Shaping a minibinder for an archaeal universal stress protein

A phenylalanine on a helix of this archaeal universal stress protein is the landmark of the binding site. It belongs to a hydrophobic patch beside the target's last strand, with charged residues farther along the helix. Our 63-residue minibinder starts with its first strand paired to that target strand and its helix lying across the patch.

Target sequence: MFQKILIATDGSENSKRAAKAGIEIAKNFGGKVTALFVADPRRYFMGEVSYNIADEVMEGIKNEVMREGEAAMRQVEEDAKIAAVSLEKKIVEGHPAEEIIKMGSDMDLIVVGRIGLTGMPKFLVGSAADKIIRNSKVPVLIIS

Starting binder: MEVIAEVFHPEYGSVTLLRDDNGKFSLEAKDFAKNLNPKVLATLKEIIKVLIQVAKVVEEEEQ

Computed backbone of the complex, before any changes:
Amino acid sequence: MFQKILIATDGSENSKRAAKAGIEIAKNFGGKVTALFVADPRRYFMGEVSYNIADEVMEGIKNEVMREGEAAMRQVEEDAKIAAVSLEKKIVEGHPAEEIIKMGSDMDLIVVGRIGLTGMPKFLVGSAADKIIRNSKVPVLIIS
Amino acid sequence: MEVIAEVFHPEYGSVTLLRDDNGKFSLEAKDFAKNLNPKVLATLKEIIKVLIQVAKVVEEEEQ
């Protein structure tokens, strides 16, 4: 059981802990890891504020989000290499909970940090985590 | 008691990894299936293994 493990990461310290835990779980079960970063440019707009954003500004925001994803993946890749665990890396654009649930439906376990989603106070359970728990077809591990 | 991690099973319930003020870990099953048939027991054992690995990672990271 737990041969295919999805780790959602956003580069936060909490998500780095979640990634390390997910990699060690995969190692213990002889499984493999898919690391997922969900690129969500909306977090740069401070909630519900909506503006007509010039294409050049939007492109800059998307490029910054992609750099964040690449940085997060470098850390996970290093941890997986040290543990000798098979890793697949995925960066997708979209809503975090929706993309995690979608990709997670093909996995045995979803691993997420409790307060690792950008734009949330680190003391609160994110609404993305709640959506994942309610809608996942597979077990969800939340790391505090 | 501090919550360190939780596993939520879509059908059977949840198991929580806790830590007290002395650094001691404990596990608590909440709303886990009322009838612990062999399938549910096997799943629970695997979830417990997952949470034990989390505890090890947490201990390793503390400086």

All structures and outcomes here are computed predictions, untested by experiment. Each design makes substitutions in the current lead, which at first is the starting binder.

Consider V to F at position 50 and V to W at position 57. In the binder's helix, V50 touches target F2, I25, F29 and L141, while V57 meets target A21 and E24. Does the pair raise, lower or preserve binding?

Result: It lowers predicted binding sharply. F50 trades target L141 for L109, W57 lies against target R17, K20 and A21, and binder A5 and V54 lose contacts with the target strand. The two large rings together probably disturb the fit.

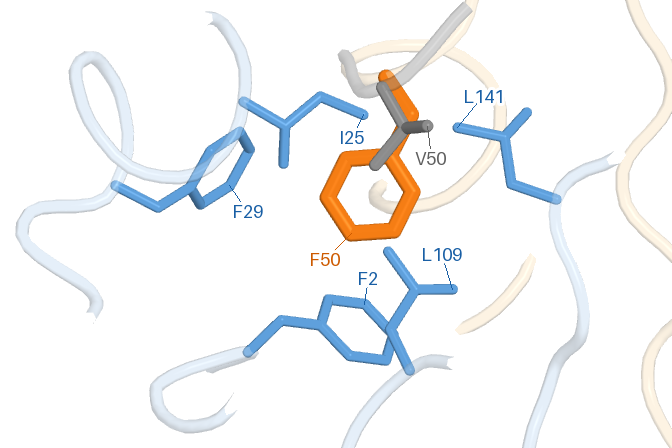
V to F at position 50, with the old side chain gray, the new one orange, and target F2, I25, F29, L109 and L141 blue. The close-ups each come from a single predicted structure, whose polar contacts are dashed; the text follows the consensus of the predictions, so the two can differ.

What do A to I at position 5 and E to Q at position 6 do to binding? Binder A5 rests on target I143, and E6 pairs its backbone with target I142.

Result: They greatly impair predicted binding. I5 adds target L141 and Q6 hydrogen-bonds to target R114, but binder V54 moves from target L141 and I143 to A21 and I25. Bulk at position 5 may displace the helix.

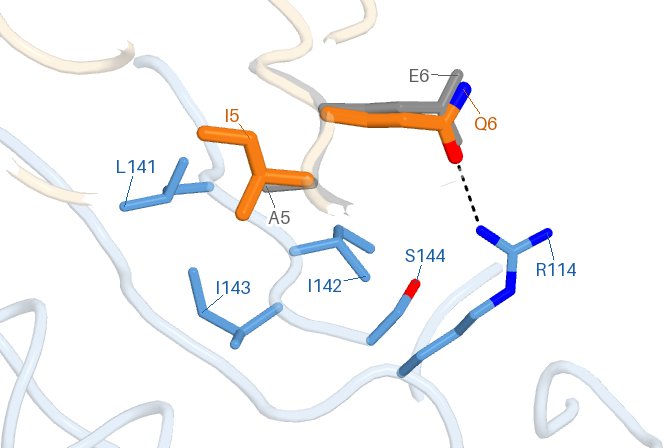
A to I at position 5 and E to Q at position 6, beside target R114 and L141 through S144.

Are E to K at position 6 and L to V at position 51 bad news for binding? Binder E6 holds target I142 through its backbone, and L51 only grazes target L141.

Result: No, the prediction is about neutral, and the current lead stays. K6 keeps the backbone bond, while V51 has no lasting target contact. Reversing the charge is plausibly tolerated because strand pairing does not use the side chain.

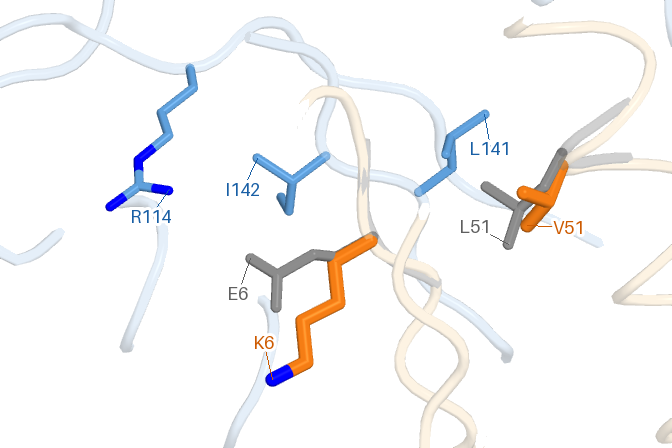
E to K at position 6 and L to V at position 51, with target R114, L141 and I142.

Would A to G at position 5 and P to S at position 10 be a gain or a loss? Binder A5 touches target I143, and P10, in a loop, nestles against target K137, V138 and P139.

Result: A large predicted loss. G5 only skims the target strand, and S10 just brushes target S136. Losing proline's rigid ring may loosen the loop, though this pair cannot separate the two effects.

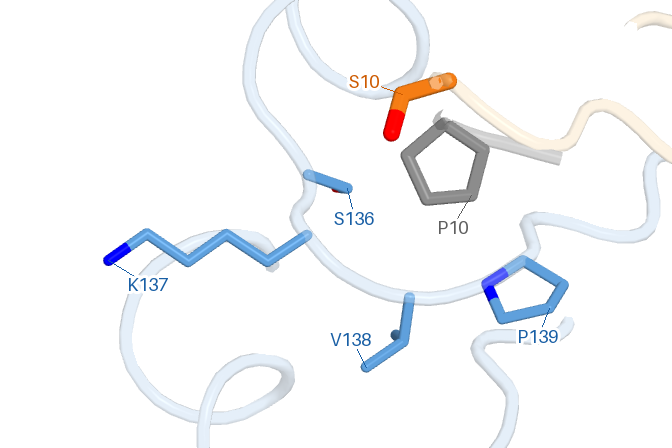
P to S at position 10, beside target S136 through P139.

Do E to F at position 6 and E to N at position 61 favour or disfavour binding? Binder E6 pairs with target I142, and E61 forms a salt bridge with target R17.

Result: They disfavour predicted binding. F6 keeps the backbone bond and leans on target I142, but N61 has only glancing contact with target R17 and K20. The added ring apparently does not make up for the lost charge pair.

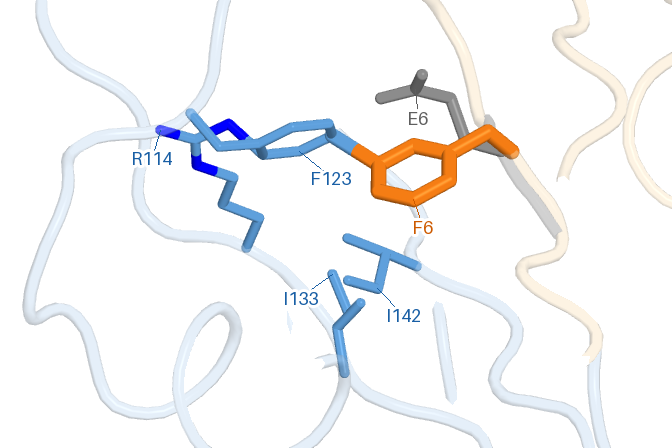
E to F at position 6, with target R114, F123, I133 and I142.

Consider E to G at position 6 and V to I at position 54. Binder E6 bonds to the backbone of target I142, and V54 sits on target L141 and I143. Does binding rise, fall or hold?

Result: Predicted binding falls steeply. Both positions keep their partners, and binder Q53 gains a hydrogen bond to target N28, so the contacts do not explain it. Glycine's flexibility or isoleucine's extra bulk could be responsible.

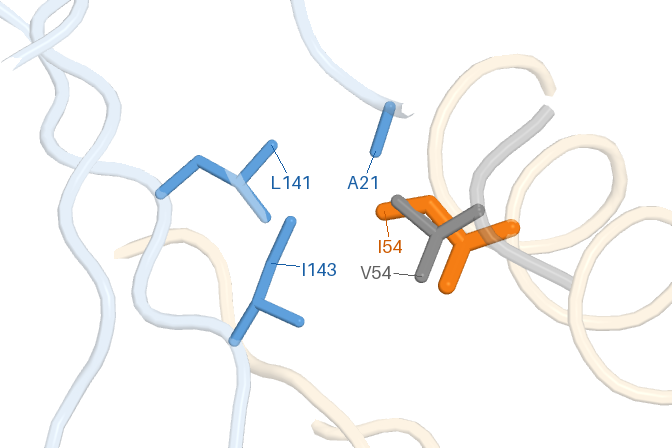
V to I at position 54, with target A21, L141 and I143.

How do V to Q at position 3 and A to Y at position 5 affect binding? Binder V3 has a backbone hydrogen bond to target S144, and A5 contacts target I143.

Result: They impair modelled binding severely. Q3 loses steady contact, although binder I4 gains a bond to target S144 and Y5 still meets target I143. The strand's end may be less secure, or tyrosine may be too bulky here.

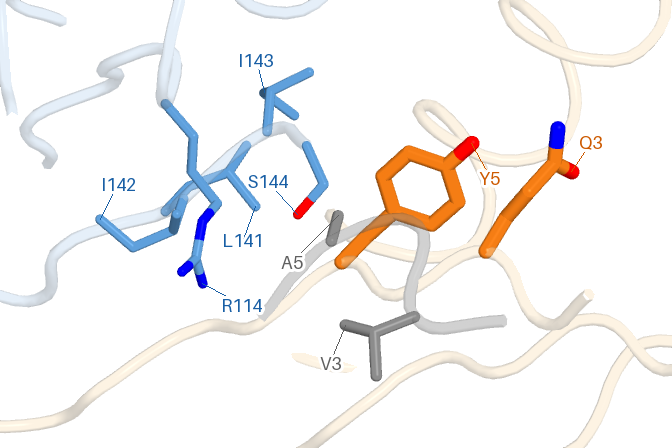
V to Q at position 3 and A to Y at position 5, near target R114 and L141 through S144.

Are A to G at position 5 and Q to L at position 53 bad news for binding? Binder A5 lies against target I143, and Q53 against target I25.

Result: No, good news: predicted binding rises, and this design becomes the current lead. L53 spans target E24, I25 and N28, while G5 only grazes the target strand. Binder K56 gains a salt bridge to target E24, and V58 reaches target R17. Leucine's nonpolar surface may seat the helix better, with glycine possibly making room.

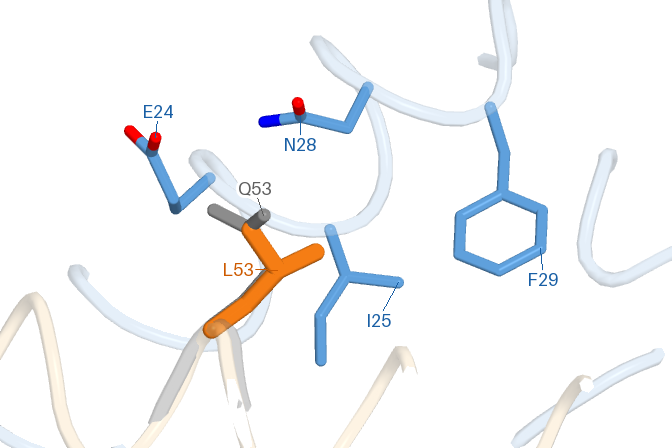
Q to L at position 53, with target E24, I25, N28 and F29.

Would G to S at position 5 and L to R at position 51 be a gain or a loss? Binder G5 lightly brushes target I142 and I143, as L51 does target L141.

Result: A large predicted loss. The binder cannot be placed reliably, so there are no new contacts to interpret. One possibility is that L51 supports the binder's own core, where a charged arginine would fit poorly.

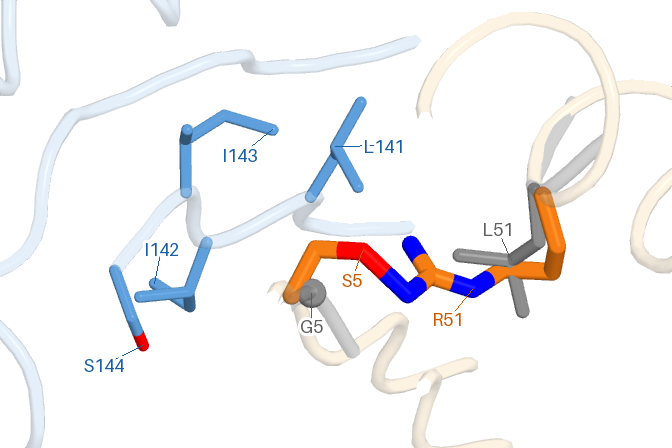
G to S at position 5 and L to R at position 51, with target L141 through S144.

Do E to P at position 6 and F to L at position 8 favour or disfavour binding? Binder E6 pairs with target I142, while F8 pairs with target V140 and covers target I133 and I142.

Result: They strongly disfavour predicted binding. Those contacts survive, but binder I4 loses its backbone bond to target S144, and L53 and K56 let go of target E24, despite new helix contacts elsewhere. Proline lacks a backbone NH and suits strands poorly, so it may distort the pairing.

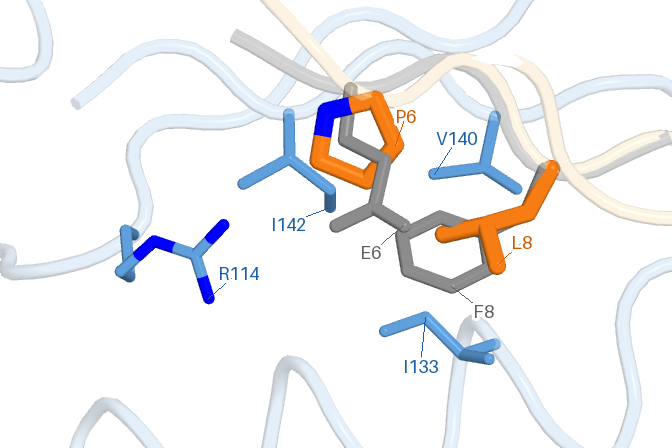
E to P at position 6 and F to L at position 8, with target R114, I133, V140 and I142.

Consider L to I at position 53 and V to W at position 57. Binder L53 touches target E24, I25 and N28, and V57 now meets target K20 and E24. Is binding raised, lowered or preserved?

Result: Predicted binding is roughly preserved, and the current lead stands. I53 adds target F29 and W57 adds target R17 and A21, but binder K56 loses its salt bridge, and V54 and V58 give up contacts. The gains and losses seem to cancel.

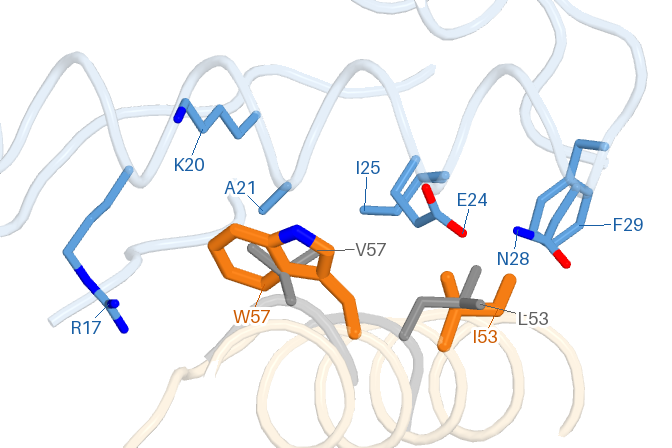
L to I at position 53 and V to W at position 57, along target R17, K20, A21, E24, I25, N28 and F29.

What do D to L at position 31 and E to A at position 46 mean for binding? D31, on the binder's third strand, has no stable target contact, while E46 lies against target M1, F2 and F29.

Result: They improve predicted binding, and both join the current lead. A46 keeps the same neighbours and L31 stays off the interface, so the contacts alone offer no explanation. Removing a charge from a hydrophobic patch plausibly helps, though L31 could act through the binder's fold.

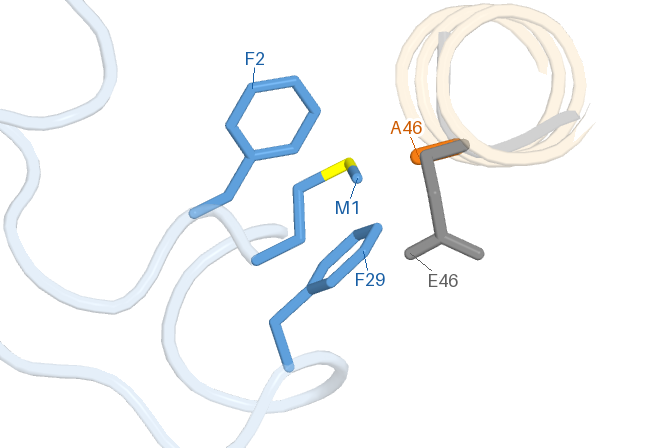
E to A at position 46, with target M1, F2 and F29.

Are E to F at position 6 and V to D at position 58 bad news for binding? Binder E6 pairs with target I142, and V58 rests against target R17.

Result: Yes, predicted binding suffers. F6 contacts target I133 and I142, while binder F8 loses I142, suggesting the rings compete. D58 finds no steady partner despite its complementary charge to target R17, and binder E61 loses its salt bridge there.

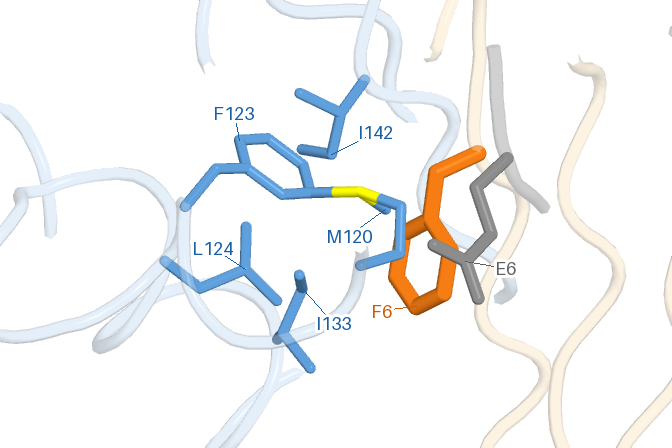
E to F at position 6, among target M120, F123, L124, I133 and I142.

Would V to L at position 50 and V to M at position 54 be a gain or a loss? Binder V50 touches target F2, I25 and F29, and V54 touches target L141 and I143.

Result: A large predicted loss. L50 swaps target F29 for L141, and M54 leaves the target strand for A21. The salt bridges from binder K56 and E61 vanish, suggesting that the longer side chains shift the helix.

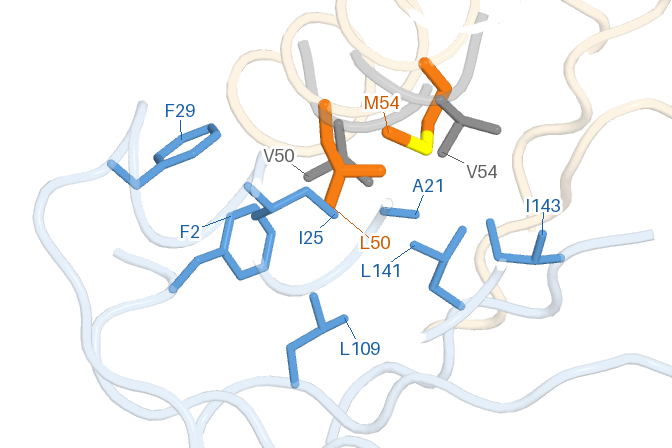
V to L at position 50 and V to M at position 54, with target F2, A21, I25, F29, L141 and I143.

Do F to H at position 8 and L to A at position 53 favour or disfavour binding? Binder F8 covers target I133 and I142 and pairs with V140, while L53 meets target E24, I25 and N28.

Result: Neither, as predicted binding is about the same, and the current lead is kept. H8 loses target I142 and A53 loses target N28, but binder I47, K49 and K56 gain contacts with target F2, N28 and E24 respectively. These may compensate for the smaller side chains.

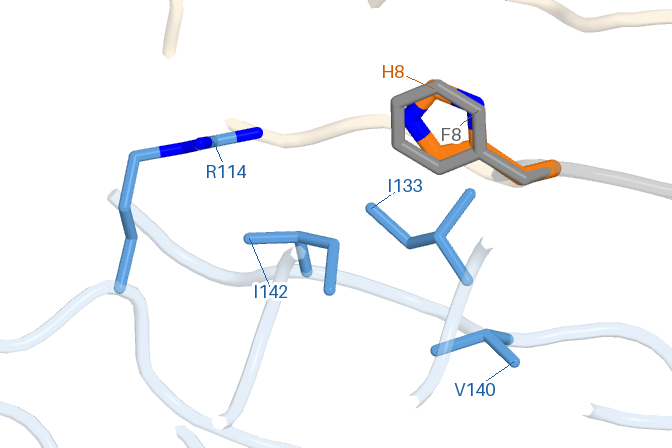
F to H at position 8, with target R114, I133, V140 and I142.

Consider P to E at position 10 and A to V at position 46. Binder P10 fits against target K137, V138 and P139, and A46 against target M1, F2 and F29. Does this raise, lower or preserve binding?

Result: It lowers predicted binding greatly. E10 exchanges proline's snug fit for a salt bridge to target K137, probably a poor trade. V46 keeps its neighbours, though valine suits a helix less well than alanine.

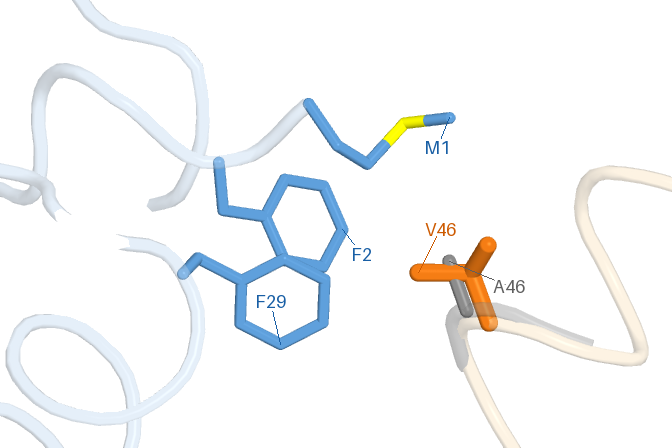
A to V at position 46, with target M1, F2 and F29.

The best design overall carries A to G at position 5, D to L at position 31, E to A at position 46 and Q to L at position 53. It is predicted to bind far better than the start, with a confidently modelled interface.

Final binder: MEVIGEVFHPEYGSVTLLRDDNGKFSLEAKLFAKNLNPKVLATLKAIIKVLILVAKVVEEEEQ

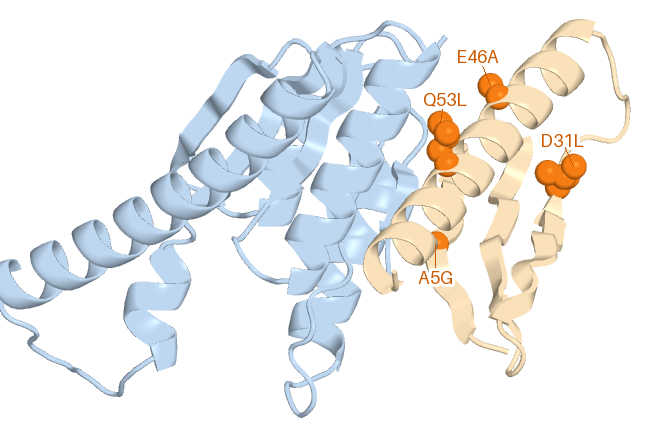
The final complex, with the target pale blue, the binder pale orange and the side chains that differ from the start as orange spheres.

For this target, the predictions favour a binder strand whose positions 4, 6 and 8 pair with the backbones of target S144, I142 and V140, followed by proline at position 10. Position 5 does best small. Lysine at 6 and histidine at 8 appear tolerable, whereas designs with glycine, proline, glutamine or phenylalanine at 6 all fall back. Because substitutions come in pairs, these preferences are inferences.

On the binder's helix, the predictions favour alanine at 46 beside target F2 and F29, compact valines at 50 and 54, and a nonpolar residue at 53. Beyond the hydrophobic patch, they favour binder K56 opposite target E24, and V58 and E61 against target R17. They argue against enlarging positions 50 and 54, putting arginine at 51, or giving up the loop proline for a new salt bridge.